# Edits to a minibinder designed against an Oppiella nova glutathione transferase

## Starting design

The starting design was a helical minibinder of 64 residues, modelled against a glutathione transferase from Oppiella nova. All structures were computed, so every effect on binding described here is a prediction rather than a measurement.

Target sequence: MSVPTLGYYKVRAFAQPSRLLLKYTGTPFTDKYYEFGSTPETLRDHWYKEKFTLGLDFPNVPYYIDANVKLTQSIAILRYLGRKHGLVARDETGLVRQDLVEQQLFDYRTGFLQTVFNKEGFEANKKKFIAETLPQWLDQLSKFLGSDQWLTGKTLTYVDFLGYEVLDWFRLFSPETIKKYNNLVQYLDRFENLPQIKAYMKSNEFISWPLFGPVVQWGYKK

Starting binder sequence: SLEDMTVDQLIAKADRLVDAVKDKKLRKALHKMNFNLVGFDPDKVNLDNLRRFIRIVEEIAARQ

Predicted structure:
Amino acid sequence: MSVPTLGYYKVRAFAQPSRLLLKYTGTPFTDKYYEFGSTPETLRDHWYKEKFTLGLDFPNVPYYIDANVKLTQSIAILRYLGRKHGLVARDETGLVRQDLVEQQLFDYRTGFLQTVFNKEGFEANKKKFIAETLPQWLDQLSKFLGSDQWLTGKTLTYVDFLGYEVLDWFRLFSPETIKKYNNLVQYLDRFENLPQIKAYMKSNEFISWPLFGPVVQWGYKK
Amino acid sequence: SLEDMTVDQLIAKADRLVDAVKDKKLRKALHKMNFNLVGFDPDKVNLDNLRRFIRIVEEIAARQ
């Protein structure tokens, strides 16, 4: 019986929350890596050789394939895995928080990527993002988390795997900014100290860097 | 032809053409337009709009 396959590049980006969730649950899976081509023109050629041959309804990476489903869209994959492994909110209050923060984290992810992918004036845009945008986002997320252990309350759910990843991008981008929000620092530490996550992060399988592919202004080269 | 190029070939071509624009103020404006067209997800790129943009930048380059 074959194990599930998660297909992506060997970077964190959109696949890392699903990798973290699969490792947290002890789910054996194949972490299949596509390589970036050496030129801008060939950047995605390795992926393109298989893109339309995997039976995906909406071909893209990351993709997830098990005995029952073939999925694309990183959040759809994460939601599916959340349901499959019981990492979902169970009551209306939790479901409202789950849905709301999923969408807000998606917006944070999108806005951050727009910053690091845009080569025109990157250093100035980085300074402005750190001075203006990031403090606003972290203040709002800090208030949303409040004194709860996890984004939906007391229970770890799939949105925390997305929350951890996006917050870790922010921590790596501006450690001095994240430090101002004690409960967010504690949240990141709490996640990293989940026993299965701690073990994974010490393993050879864990991708700590790069965050993104080679076309970014920050998050690929050291 | 542009219609035969992959999305990555089009993205690379647009980037090189804009980089070659000599007028600094115009080049900065074209980089902003290029980024708005390309973003960070190649599957969301409107290929017809990117091809039109490339043709415009080719005309600008031909005049310089």
């Amino acid at each position: 019986m074959s194990v599930p396959t998660l297909g992506y590049y060997k970077v964190r980006a959109f696949a890392q929350p699903s990798r973290l969730l699969l490792k947290y649950t002890g789910t054996p899976f194949t972490d299949k890596y596509y390589e970036f081509g050496s030129t801008p023109e060939t950047l995605r050629d390795h992926w393109y050789k298989e893109k339309f041959t995997l039976g995906l309804d909406f071909p893209n990476v990351p993709y997830y394939i098990d005995a029952n489903v073939k999925l694309t869209q990183s959040i759809a994959i994460l939601r599916y895995l959340g349901r499959k492994h019981g990492l979902v909110a169970r009551d209306e209050t939790g479901l409202v928080r789950q849905d709301l923060v999923e969408q807000q984290l998606f917006d944070y992810r999108t806005g951050f990527l727009q910053t690091v992918f845009n080569k025109e004036g990157f250093e100035a845009n980085k300074k402005k993002f750190i001075a203006e945008t990031l403090p606003q986002w972290l203040d709002q997320l800090s208030k949303f988390l409040g004194s709860d252990q996890w984004l939906t309350g007391k229970t770890l759910t799939y949105v925390d795997f997305l929350g951890y990843e996006v917050l870790d991008w922010f921590r790596l981008f501006s450690p001095e900014t994240i430090k101002k929000y004690n409960n967010l620092v504690q949240y990141l530490d709490r996640f990293e100290n989940l026993p299965q996550i701690k073990a994974y992060m010490k393993s050879n399988e864990f991708i700590s860097w790069p965050l993104f592919g080679p076309v970014v202004q920050w998050g690929y080269k050291k | 032809s542009l219609e035969d190029m992959t999305v990555d070939q089009l993205i690379a071509k647009a980037d090189r053409l804009v980089d070659a624009v000599k007028d600094k103020k115009l080049r900065k404006a074209l980089h902003k337009m290029n980024f708005n067209l390309v973003g960070f997800d190649p599957d969301k790129v409107n290929l017809d709009n990117l091809r039109r943009f490339i043709r415009i930048v080719e005309e600008i380059a031909a005049r310089q």

The binder's first helix lay against target P40, E41 and R44, and formed salt bridges from D8 to target R44, from R16 to target E41, and from D15 and D19 to target K119. On the second helix, K28, H31 and F35 met the target stretch from Q114 to E120. In the following loop, binder F40 rested against target F14, L113, Q114 and F117, P42 touched target R44, and D43 engaged target K51 and N60.

Each variant was built on and compared with the reference, the leading design at that point. All edits refer to binder positions.

## D41L

Binder D41, in the loop, only grazed target N60. Replacing it with leucine improved predicted binding. The new side chain lay against target F14, and an aromatic ring probably makes a better neighbour for leucine than for a charged carboxylate. This variant became the reference.

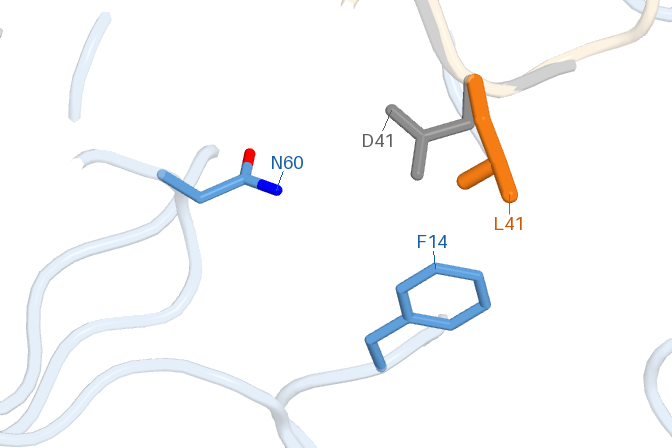
D41L beside target F14 and N60, with the old side chain in gray, the new one in orange and target residues in blue. Here and below, any dashes link polar atoms that lie close in one sampled model; some don't hold up in repeat predictions, and the text doesn't count them.

## D8P and F35L

D8, on the first helix, touched target E41 and R44, forming a salt bridge with the arginine and a hydrogen bond to its backbone. F35, on the second, contacted target Q114, F117 and N118. Changing them to proline and leucine gave a large predicted loss. The binder could not be placed reliably. Proline removes the charge and leucine the ring, but their effects could not be separated.

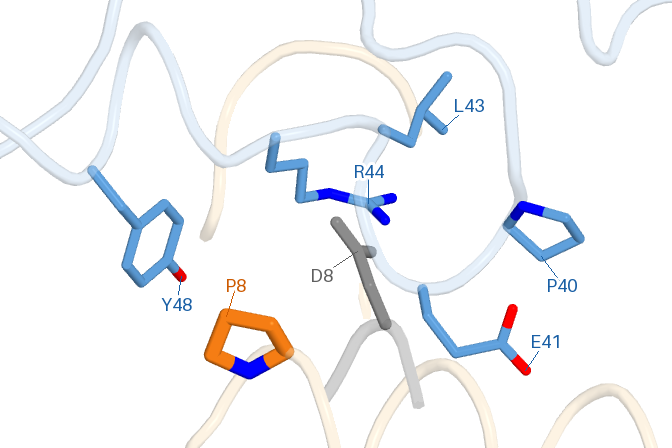
D8P with target P40, E41, L43, R44 and Y48.

## D8I and L41F

Isoleucine replaced the aspartate paired with target R44, and phenylalanine replaced the loop leucine beside target F14. The variant came out far behind in the prediction, and its position on the target was uncertain. Isoleucine cannot form a salt bridge, and the larger ring may have crowded the loop; either could have contributed.

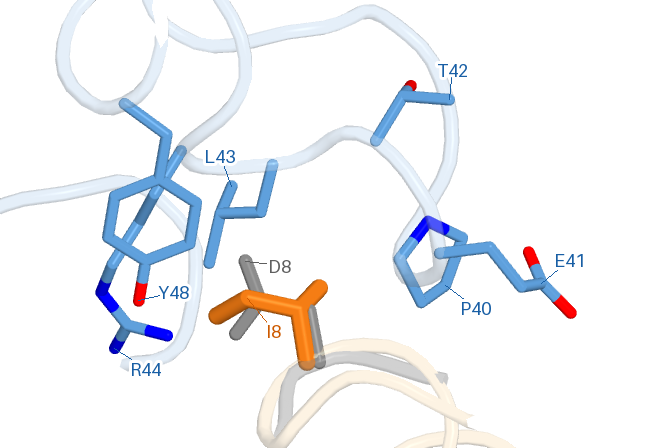
D8I, laid onto the reference pose, with target P40, E41, T42, L43, R44 and Y48.

## I11D and R16P

Both edits fell on the first helix, where I11 brushed target R44 and R16 formed a salt bridge with target E41. Predicted binding was sharply reduced. Neither new residue held a consistent contact. Binder V7 also lost its contact with target Y48, while D19 and H31 lost theirs with target K119. A mid-helix proline may have disturbed the backbone, although the added aspartate could share responsibility.

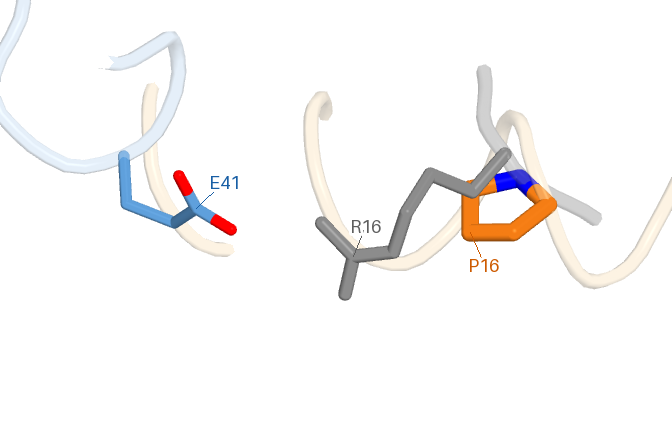
R16P with target E41.

## R16F and F40S

Phenylalanine took the place of R16, the partner of target E41. Serine replaced loop residue F40, which in the reference lay against target T110, L113, Q114 and F117. The result was a much poorer predicted binder, with no dependable placement. Giving up a charge pair, a largely hydrophobic contact, or both could account for this.

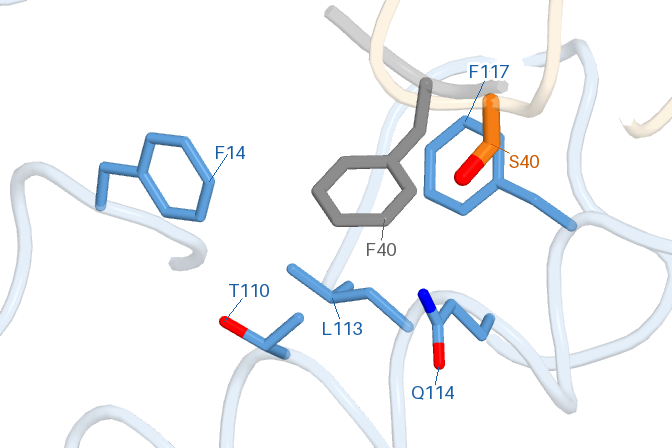
F40S, laid onto the reference pose, with target F14, T110, L113, Q114 and F117.

## F35M

Methionine alone was substituted for F35, whose ring spanned target Q114, F117 and N118. This edit was predicted to impair binding severely. M35 reached only target N118, and binder F40 lost its contact with target Q114. Hydrophobicity alone seemed insufficient here: a flexible chain probably cannot reproduce the broad, flat face of the ring.

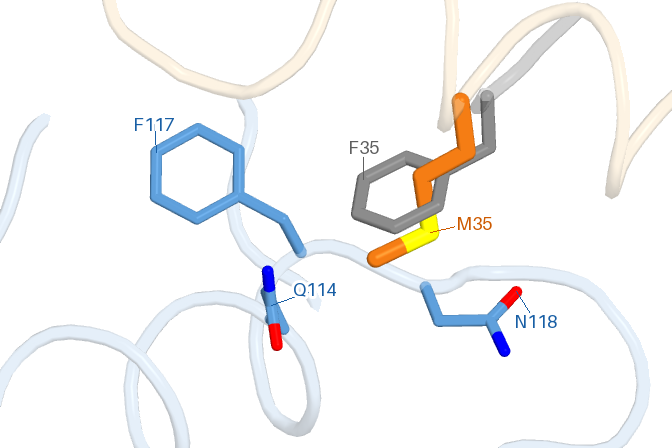
F35M with target Q114, F117 and N118.

## Q9N and D43N

Q9, on the first helix, touched target E41, and loop residue D43 formed a salt bridge with target K51. Converting both to asparagine greatly reduced predicted binding. The model gave no trustworthy arrangement of the complex. Asparagine keeps roughly the shape of aspartate without its charge, so loss of the lysine pairing was a plausible cause, but shortening Q9 could also have mattered.

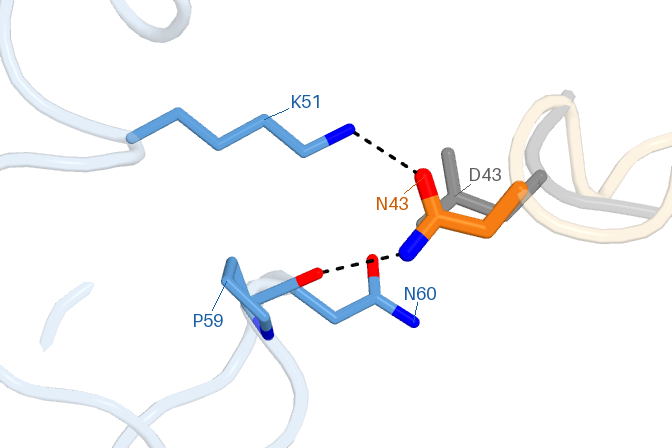
D43N with target K51, P59 and N60.

## D8P and H31F

Proline again replaced the aspartate that engaged target R44, this time with phenylalanine at H31, a second-helix residue lying against target K119 and E120. The pair produced a large predicted loss, and the binding mode was left unresolved. Besides lacking the D8 salt bridge, the variant set a nonpolar ring where histidine had faced charged residues, and neither effect was isolated.

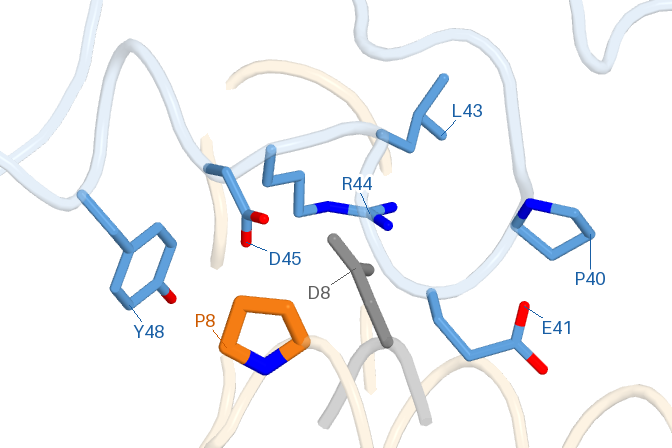
D8P with target P40, E41, L43, R44, D45 and Y48.

## K32R and F35L

On the second helix, K32 touched target E120 in the reference, and F35 covered target Q114, F117 and N118. With arginine and leucine in their places, the variant fell well behind in the prediction. R32 made no lasting contact, and L35 retained target F117 and N118 but not Q114. A new contact between binder D43 and target N60 did not compensate. The reduced coverage resembled that of F35M, though K32R may have added to the loss.

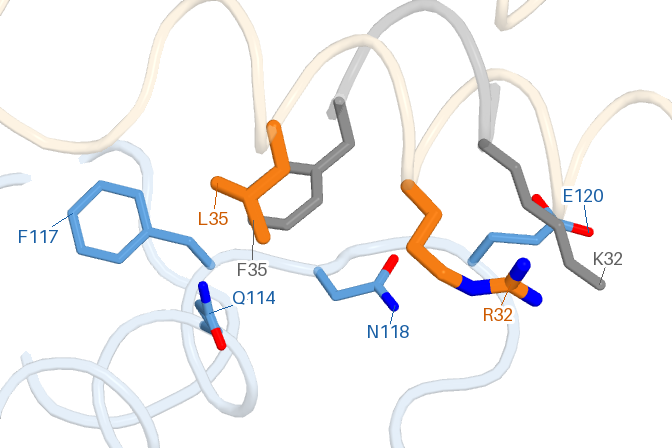
F35L and K32R with target Q114, F117, N118 and E120.

## F35N

A single edit put a small polar amide in place of the ring that met target Q114, F117 and N118. Predicted binding was greatly reduced. N35 touched and hydrogen-bonded to target N118 but no longer reached the other two, while binder F40 picked up a contact with target F14. The hydrogen bond was apparently a poor exchange for the surface that phenylalanine covered.

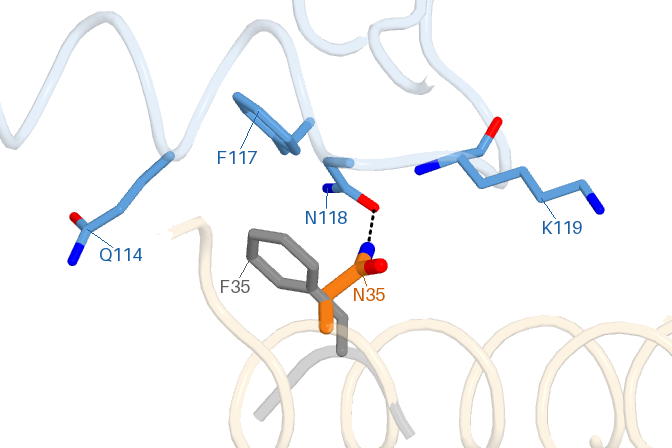
F35N with target Q114, F117, N118 and K119.

## I11M and D43H

Methionine replaced I11, at the fringe of target R44, and histidine replaced D43, the partner of target K51. This was a far poorer predicted binder. M11 found no consistent partner, H43 only skimmed target N60, and binder V7 no longer met target Y48. As with D43N, removal of the acid opposite the lysine offered an explanation, but a second edit again left the cause uncertain.

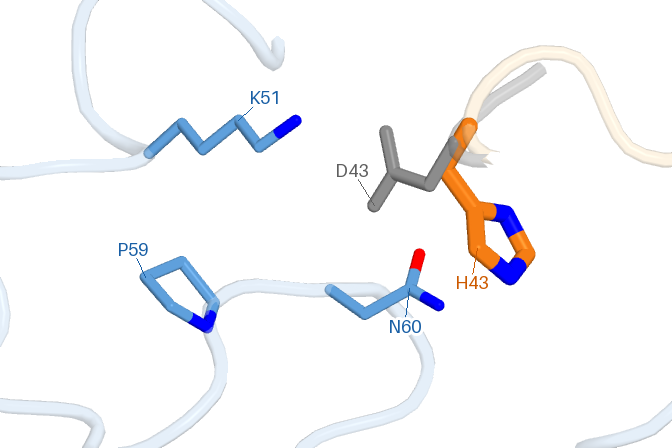
D43H with target K51, P59 and N60.

## D19E and F35Y

D19, which paired with target K119 from the first helix, was lengthened to glutamate, and F35 gained a hydroxyl beside target Q114, F117 and N118. Together the edits were predicted to impair binding strongly. Y35 kept the phenylalanine's contacts and added a hydrogen bond to the backbone of target Q114. However, E19 did not maintain the salt bridge, and binder D15 and H31 also lost touch with target K119. The loss probably arose around that lysine, although either edit could have disturbed it.

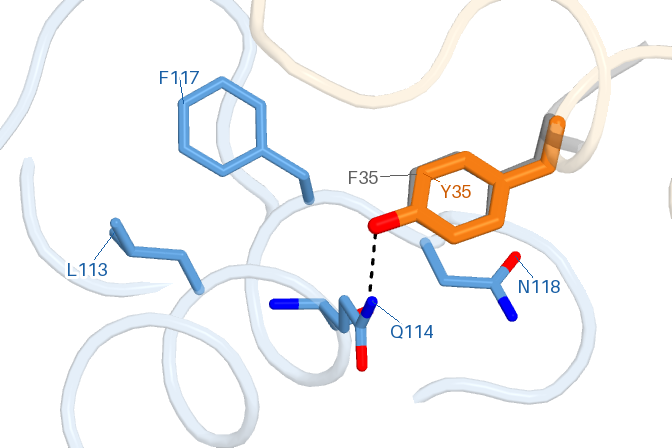
F35Y with target L113, Q114, F117 and N118.

## K28R and E59R

Arginine replaced both K28, which touched target E120 from the second helix, and E59, a third-helix residue with no regular target contact. The variant came out ahead in the prediction. R28 met target E120 as lysine had, and R59 likewise made no persistent contact, so the contacts did not explain the gain. Both edits were carried into the new reference.

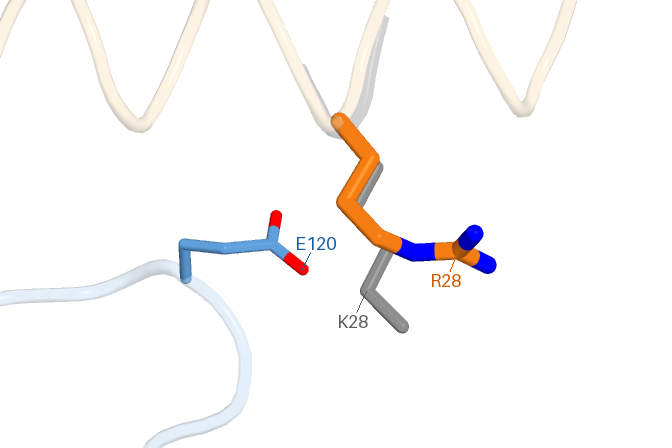
K28R with target E120.

## D8S

Serine alone replaced D8, which touched target E41 and engaged both the side chain and backbone of target R44. A large predicted loss followed, and the binder shifted on the target. S8 kept the backbone hydrogen bond and the contact with target E41, touched target T42 and hydrogen-bonded to target D45. Binder D43 also gained a hydrogen bond to target Y48. The salt bridge with target R44 was gone, however, suggesting that this charge pair helped fix the first helix in place, consistent with the proline and isoleucine variants.

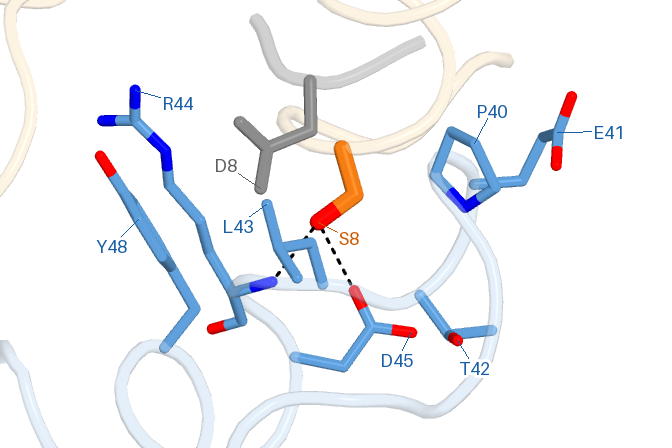
D8S with target P40, E41, T42, L43, R44, D45 and Y48.

## R28K

R28, next to target E120, was returned to lysine while R59 was kept. Predicted binding was essentially unchanged, and K28 made the same contact. Either basic residue therefore seemed acceptable, which pointed to E59R as the likelier source of the earlier predicted gain, by a mechanism the contacts did not reveal. The reference kept R28.

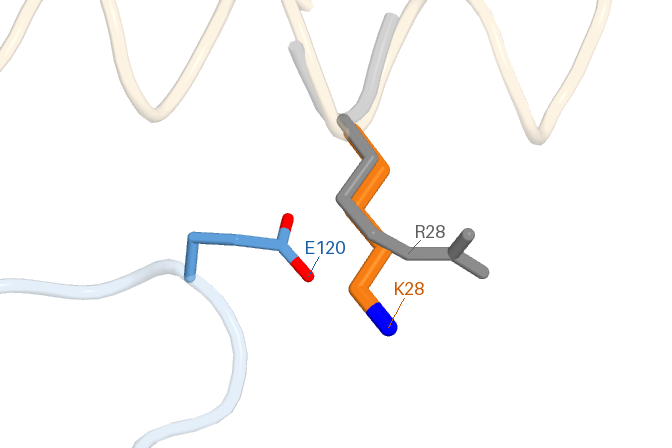
R28K with target E120.

## Final design

The best design carried K28R, D41L and E59R. It was a far better predicted binder than the starting design, and its interface was modelled with confidence.

Final binder sequence: SLEDMTVDQLIAKADRLVDAVKDKKLRRALHKMNFNLVGFLPDKVNLDNLRRFIRIVERIAARQ

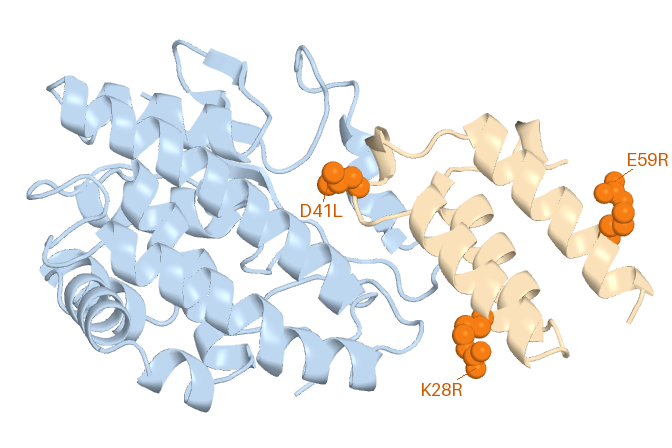
The final complex, with the target in pale blue, the binder in pale orange and side chains that differ from the start as orange spheres.

## What the predictions favored at this target

The predictions favored a hydrophobic cluster flanked by charge pairs. Single edits gave the clearest support to phenylalanine at binder position 35 against target Q114, F117 and N118, leucine at 41 against target F14, and aspartate at 8 opposite target R44.

The final interface also used binder F40 against target L113 and F117, D43 opposite target K51, R16 opposite target E41, and D15, D19 and H31 around target K119. These are reasonable to preserve, although D15 was never edited and the others changed only in paired edits. Lysine and arginine served about equally at binder position 28 beside target E120, and arginine appeared useful at 59 without a direct contact.

The predictions argued against replacing the ring at position 35 with a smaller or more flexible side chain, against neutralizing the acid at 8 and, less directly, against neutralizing the acid at 43 or placing proline in the first helix. New hydrogen bonds did not rescue predicted binding in variants that gave up an existing salt bridge or aromatic contact.